# Fitting a minibinder to tRNA-specific adenosine deaminase 2

The surface we want to cover on tRNA-specific adenosine deaminase 2 is built from helices and their neighbouring loops, with hydrophobic side chains lying among charged ones. What should a 63-residue minibinder offer in return?

The target sequence: TVSMETEGRVLAGFCPRDEEIDRWMSCAFDMAKDALQNGEVPVGCLLVHKDQVVGRGRNQVNETKNATRHAEVVALDQLLDWCRHGNQDVRRVCEQTALYVTVEPCVMCAAALRLLNVPVVVYGCSNERFGGCGSVLDVSSAELPHTGTVFKCVSGHRAEEAVHMLKTFYKQENPNAPRPKTRKD

The starting binder: MKEKIKKLFKELLKRFEEKYGDYDDDYDDYYDDDYDYDDFFYYARNIKTNLYITYIFLLRRFQ

Every structure and binding effect here is inferred by computation rather than observed. The starting binder has no reliably predicted position on the target. Each trial makes one or more replacements in the running best binder and is judged against it.

## Helices 1 and 2

Would you keep F16Y or drop it? Either way, predicted binding hardly shifts. Tyr16, in binder helix 1, is modelled against target Leu137, but adding a hydroxyl to the ring brings no clear advantage. Phe16 stays.

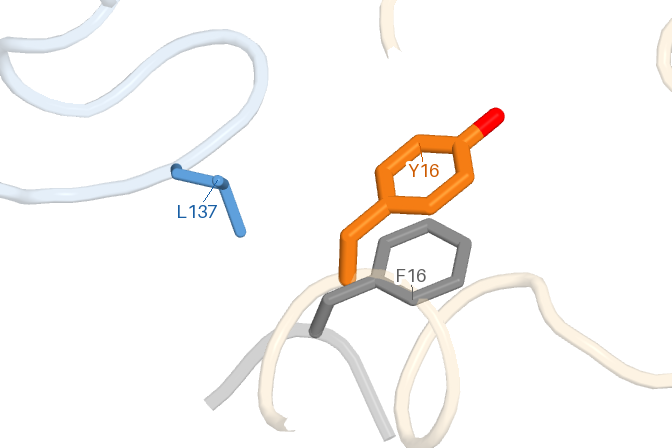
F16Y beside target Leu137, with the old side chain gray, the new one orange and target residues blue. In every panel, a dashed line is a polar contact in that particular model; the text counts only contacts that most of the models share.

How does D34I/D36M alter the interaction? It leaves predicted binding about the same. Two acidic side chains, in binder helix 2 and a loop, become hydrophobic, yet the binder still finds no definite placement. We retain the starting design.

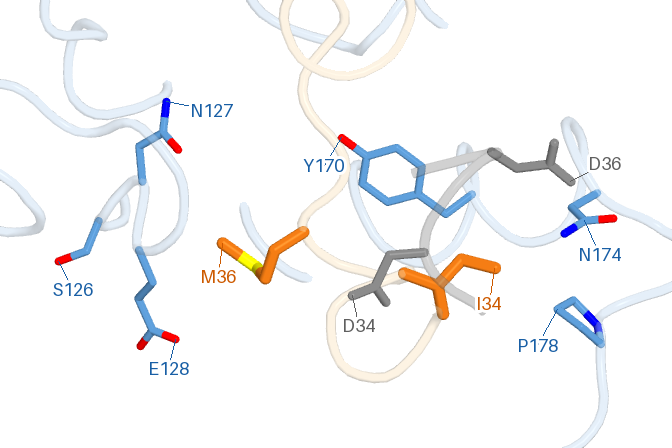
D34I/D36M near target Asn127, Tyr170 and Pro178, with the old binder laid onto the new pose.

## Helix 3 and target Phe130

Is there any binding benefit from N50H? Yes, a predicted benefit. The binder now has a credible placement, with His50 of helix 3 resting on target Cys106 and Phe130. A flat imidazole ring plausibly offers them more packing surface than a small amide. This becomes the running best.

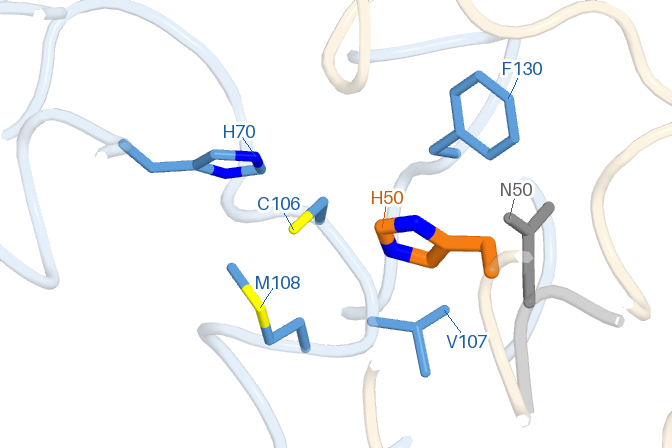
N50H among target His70, Cys106, Val107, Met108 and Phe130.

Does I47M cost us anything? No, the model gains binding. Ile47, a turn from His50 on binder helix 3, touches target Phe130 and Val136. Methionine keeps both and adds target Val107, perhaps because its unbranched chain reaches farther. The binder shifts, and its Lys7 lets go of target Pro145 and Thr147. We carry Met47 forward.

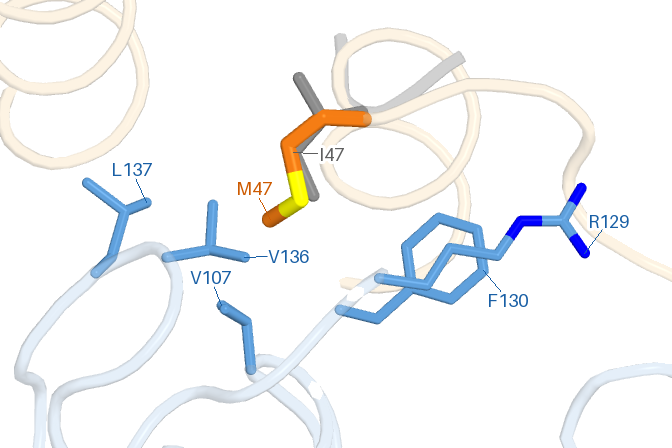
I47M beside target Val107, Phe130 and Val136.

## Helices 1 and 3 and the loop before helix 3

Does E11Y/F41Y/R61K sacrifice binding strength? No, predicted strength improves, and all three are kept. On binder helix 1, Tyr11 covers target Ala142 as well as Leu144, which the glutamate already touched. On helix 3, Lys61 preserves the salt bridge to target Asp77 without the arginine's close approach to the like-charged target Arg69. Binder loop residue 41 loses a glancing contact with target Lys65.

As the binder shifts, its Lys7 regains target Pro145 and Thr147 and adds Leu144, while its His50 loses a hydrogen bond to the target's Met108 backbone. Broader packing and less repulsion may both help, but we cannot credit any single replacement.

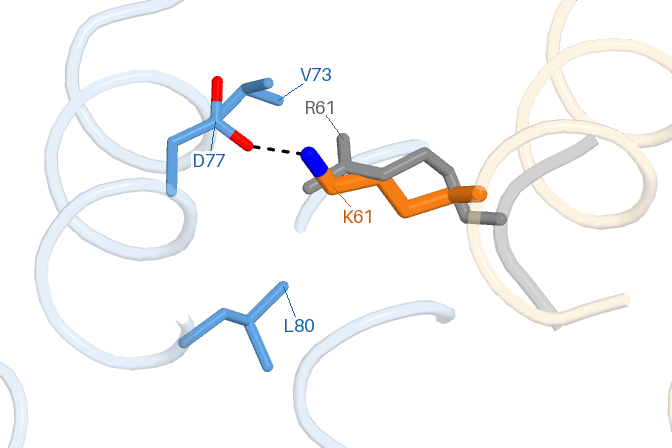
R61K near target Val73, Asp77 and Leu80.

Is the F57K variant a poorer binder than the running best? Yes, it is predicted to be far poorer. Phe57, on binder helix 3, lies against target Thr68, Val73 and Met108. With lysine, the binder no longer docks convincingly. The likely reason is that a charged, flexible chain cannot stand in for a ring on this largely nonpolar patch. Phe57 stays.

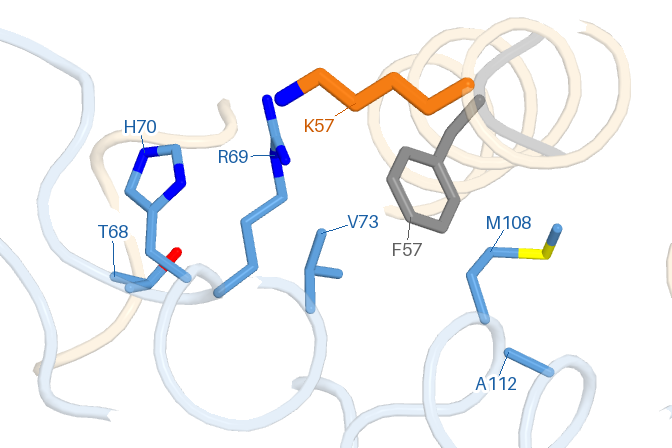
F57K among target Thr68, Arg69, Val73 and Met108.

Would you keep A44M/F62Y? Drop it; predicted binding suffers. Binder loop residue 44 loses its faint touch on target Phe130, and the binder shifts. Tyr62, ending helix 3, still meets target Ala112 and Leu116, as phenylalanine does. Its hydroxyl may suit those nonpolar neighbours poorly, but either replacement could be responsible.

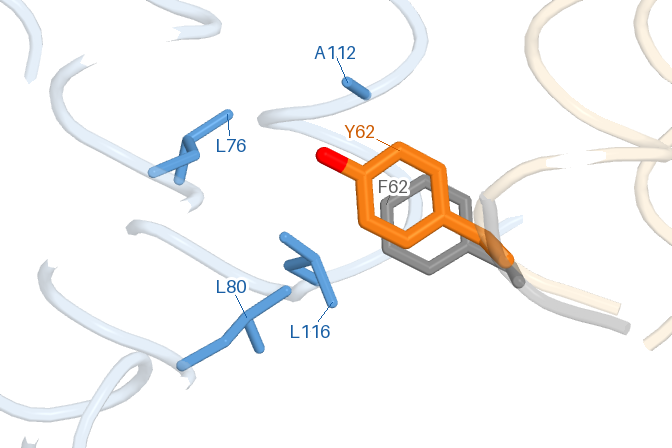
F62Y near target Leu76, Leu80, Ala112 and Leu116.

## The binder's middle and its flanking helices

How does R45E change the interaction? Predicted binding is essentially unaltered. Arg45, in the binder loop, only grazes target Phe130, and glutamate finds no lasting partner, so reversing the charge seems to disturb little. We stay with Arg45.

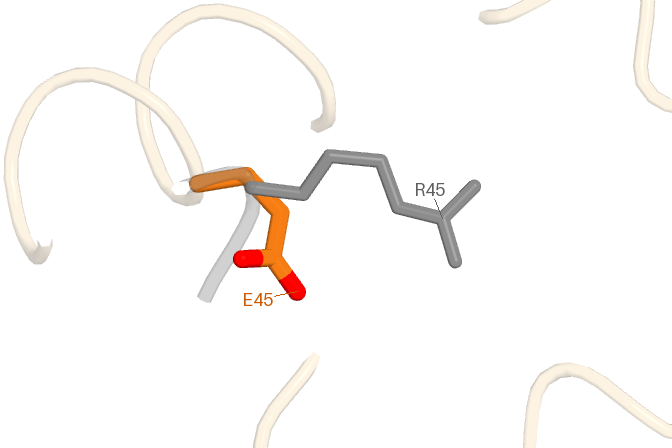
R45E, with the old binder laid onto the new pose and no target residue close enough to draw.

Does Y27F bring any benefit? No benefit and no harm are predicted. Although the binder shifts, neither ring at this helix 2 position holds a contact with the target, which probably makes the hydroxyl unimportant. Tyr27 remains.

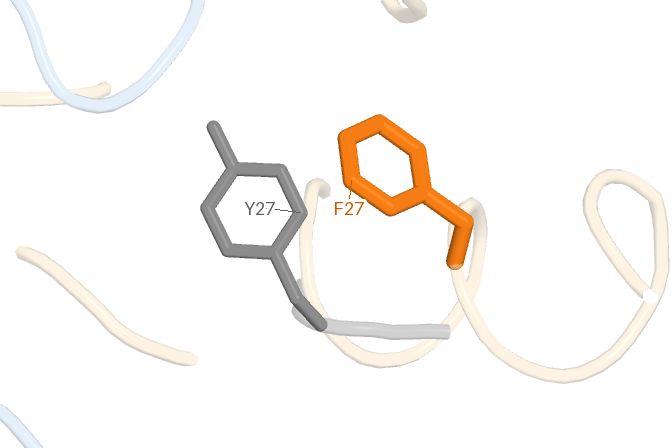
Y27F, with the old binder laid onto the new pose and no target residue within drawing distance.

Do we pay for Y43P/T54A in binding? No, we gain predicted binding and keep both. In the binder loop, Pro43 brushes target Val61 and Ala67, where tyrosine had no stable contact. On helix 3, Ala54 sits against target Met108, as threonine did. Elsewhere, binder Met1 and Ile5 pick up target Leu115 as binder Leu58 releases it, and binder Phe9 reaches target Ala111. Proline may restrain the loop, or the smaller alanine may let the helices settle; this trial cannot separate the two.

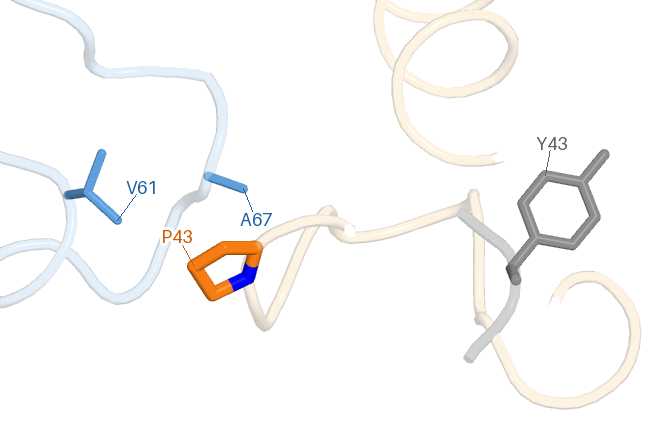
Y43P near target Val61 and Ala67, with the old binder laid onto the new pose.

With the loop altered, does R45E sacrifice strength? No, predicted strength is preserved. Binder Arg45 now skims target Arg129, whereas Glu45 makes a backbone hydrogen bond to it. You might expect opposite charges to help, but no salt bridge appears. The running best stands.

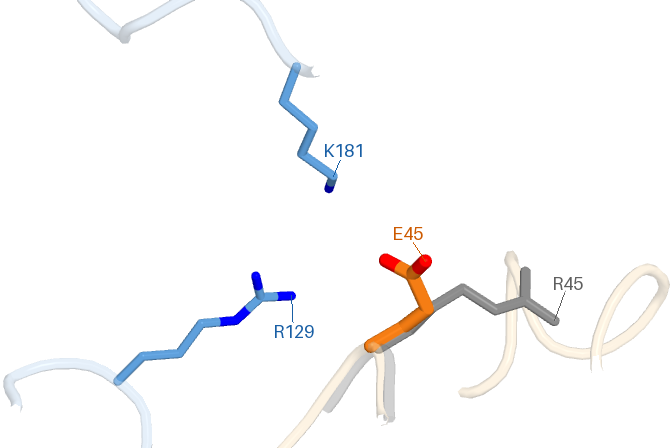
R45E near target Arg129 and Lys181.

Is F16Y/D24E a poorer binder? No, it is modelled as an equivalent one. Binder Tyr16 touches target Val136 in addition to Leu137, while binder loop residue 24 has no regular partner as either acid. An extra contact need not be an improvement, and neither replacement is kept.

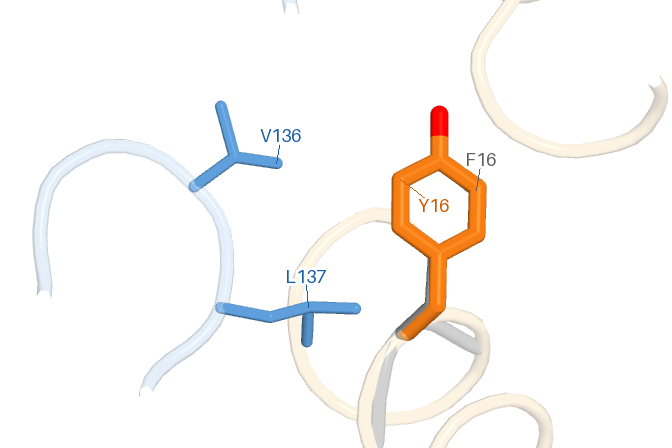
F16Y beside target Val136 and Leu137.

Should we keep Y42L or drop it? Either would do, since computed binding barely moves. This binder loop position trades a light touch on target Ala67 for packing against target Pro178, apparently an even exchange. Tyr42 stays.

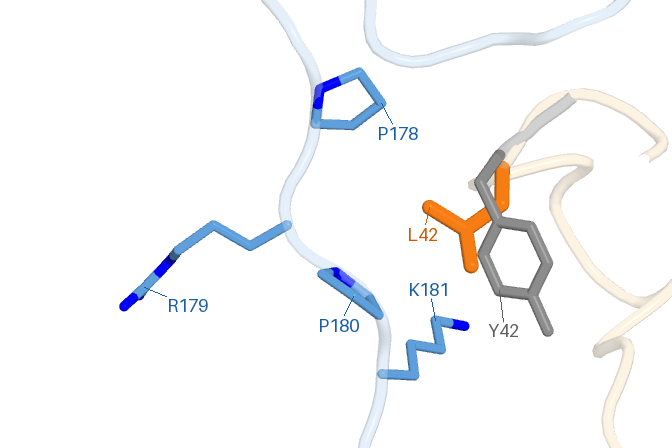
Y42L near target Pro178, Arg179, Pro180 and Lys181.

## Around target Met108 and Asp77

What does N46R/A54L/L58A do to the interaction? It greatly diminishes predicted binding, leaving no dependable placement. In the running best, binder loop residue Asn46 just reaches target Phe130, while on helix 3 Ala54 meets target Met108 and Leu58 covers target Ala111 and Ala112. Swapping small for large may crowd position 54, and the reverse may leave a hollow at 58, though the new arginine could also contribute. We discard all three.

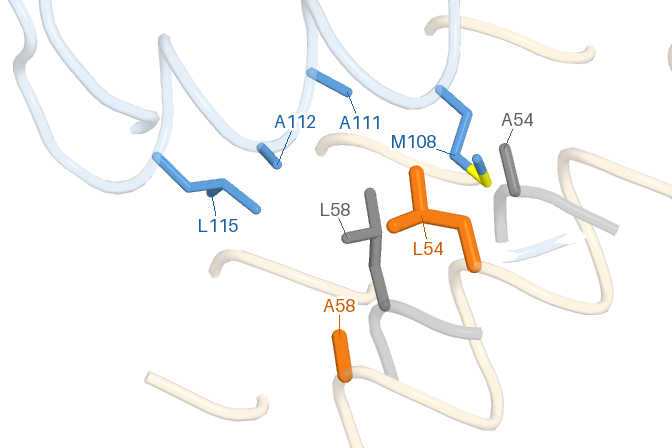
A54L/L58A beside target Met108, Ala111, Ala112 and Leu115.

Is anything gained from D39K/K61H? Nothing; the pair is a predicted liability. Binder residue 61 exchanges its salt bridge with target Asp77 for a hydrogen bond, and loop residue 39 loses a marginal contact with target Lys65. The binder shifts, its Phe40 leaving target Thr68 and its Leu58 leaving target Ala111. Mostly neutral histidine is probably a weaker partner for aspartate, although its effect is not isolated. Neither replacement stays.

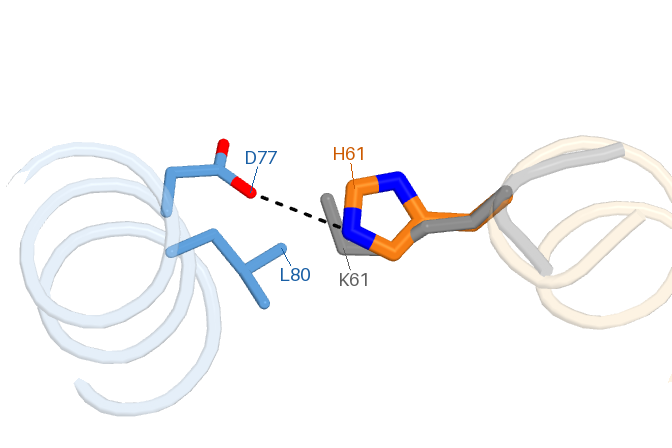
K61H near target Asp77 and Leu80.

## Helix 1 and the target's loops

Does F16Y alone cost anything in this setting? No cost; predicted binding holds. Tyrosine again adds target Val136 to the ring's contact with Leu137, and again the two aromatics look interchangeable. We continue with binder Phe16.

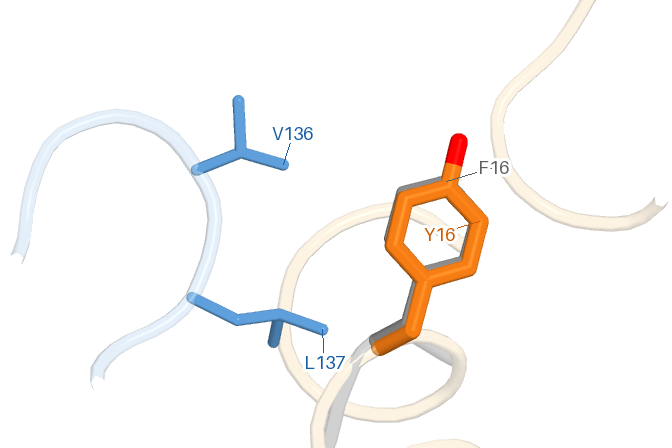
F16Y with target Val136 and Leu137.

Does Y11L/M47V sacrifice strength? Yes, a great deal of predicted strength. Binder residue 11 keeps target Leu144 but loses Ala142, and residue 47 keeps target Phe130 and Val136 but loses Val107. Binder Lys4, Lys7 and Leu8 also lose their packing on target His146, Leu144 and Arg114, respectively. A new hydrogen bond from binder Arg15 to the target's Glu143 backbone does not compensate. Shorter reach at either position could explain the loss, and we reject the pair.

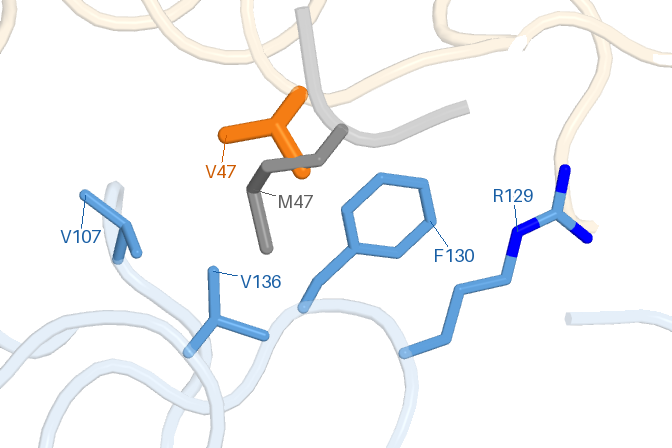
M47V among target Val107, Arg129, Phe130 and Val136.

Is L8E/F40M/Y41S a poorer binder than the running best? Yes, far poorer in the prediction, with no trustworthy docking. Leu8, on binder helix 1, nestles among target Ala111, Arg114, Leu115 and Thr147. In the binder loop, Phe40 rests on target Thr68 and shares a backbone hydrogen bond with Ala67, while Tyr41 now leans on target Lys65. Burying a charge at position 8 is a plausible cause, but so is removing two rings. None is kept.

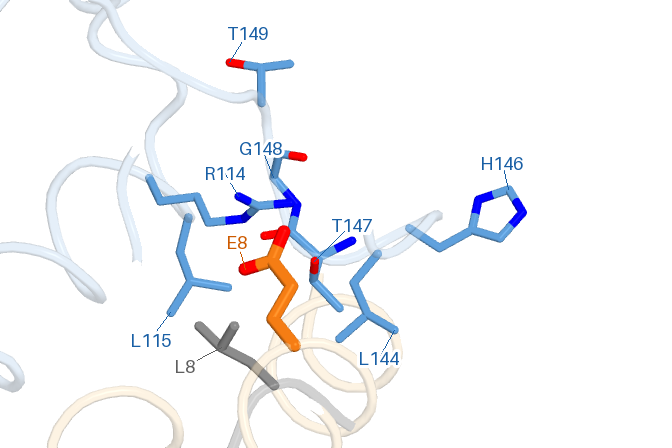
L8E near target Arg114, Leu115 and Thr147, with the variant laid onto the earlier design's pose.

## The whole interface

The best design carries E11Y/F41Y/Y43P/I47M/N50H/T54A/R61K. It has a confidently modelled interface and is predicted to bind far better than the start.

Its sequence: MKEKIKKLFKYLLKRFEEKYGDYDDDYDDYYDDDYDYDDFYYPARNMKTHLYIAYIFLLRKFQ

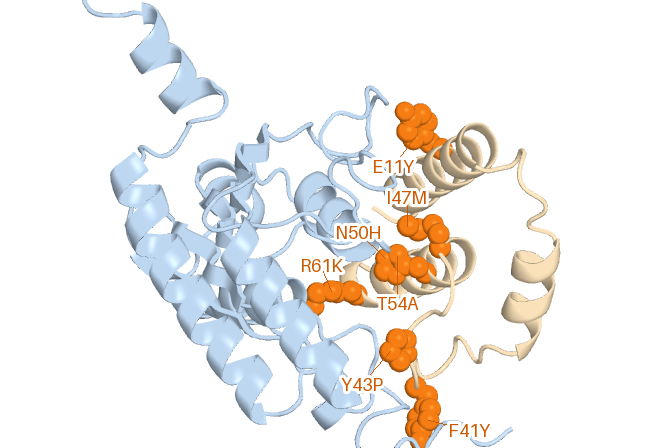
The final complex, with the target pale blue, the binder pale orange and side chains that differ from the start as orange spheres.

So what does this target want? On binder helix 3, the predictions favor histidine at 50 against target Cys106 and Phe130, methionine at 47 reaching target Val107, and phenylalanine at 57 over target Thr68, Val73 and Met108. Single replacements support each choice.

Combined replacements suggest, less directly, a small residue at binder position 54, leucine at 58, phenylalanine at 62 and lysine at 61 facing target Asp77. They also point to leucine at 8 and tyrosine at 11 on helix 1, with rings at 40 and 41 and proline at 43 in the loop. Binder positions 16, 24, 27, 42 and 45 tolerate the alternatives tried.

The predictions argue against putting charge into the hydrophobic contacts, shortening side chains that span several target residues, or giving up the salt bridge.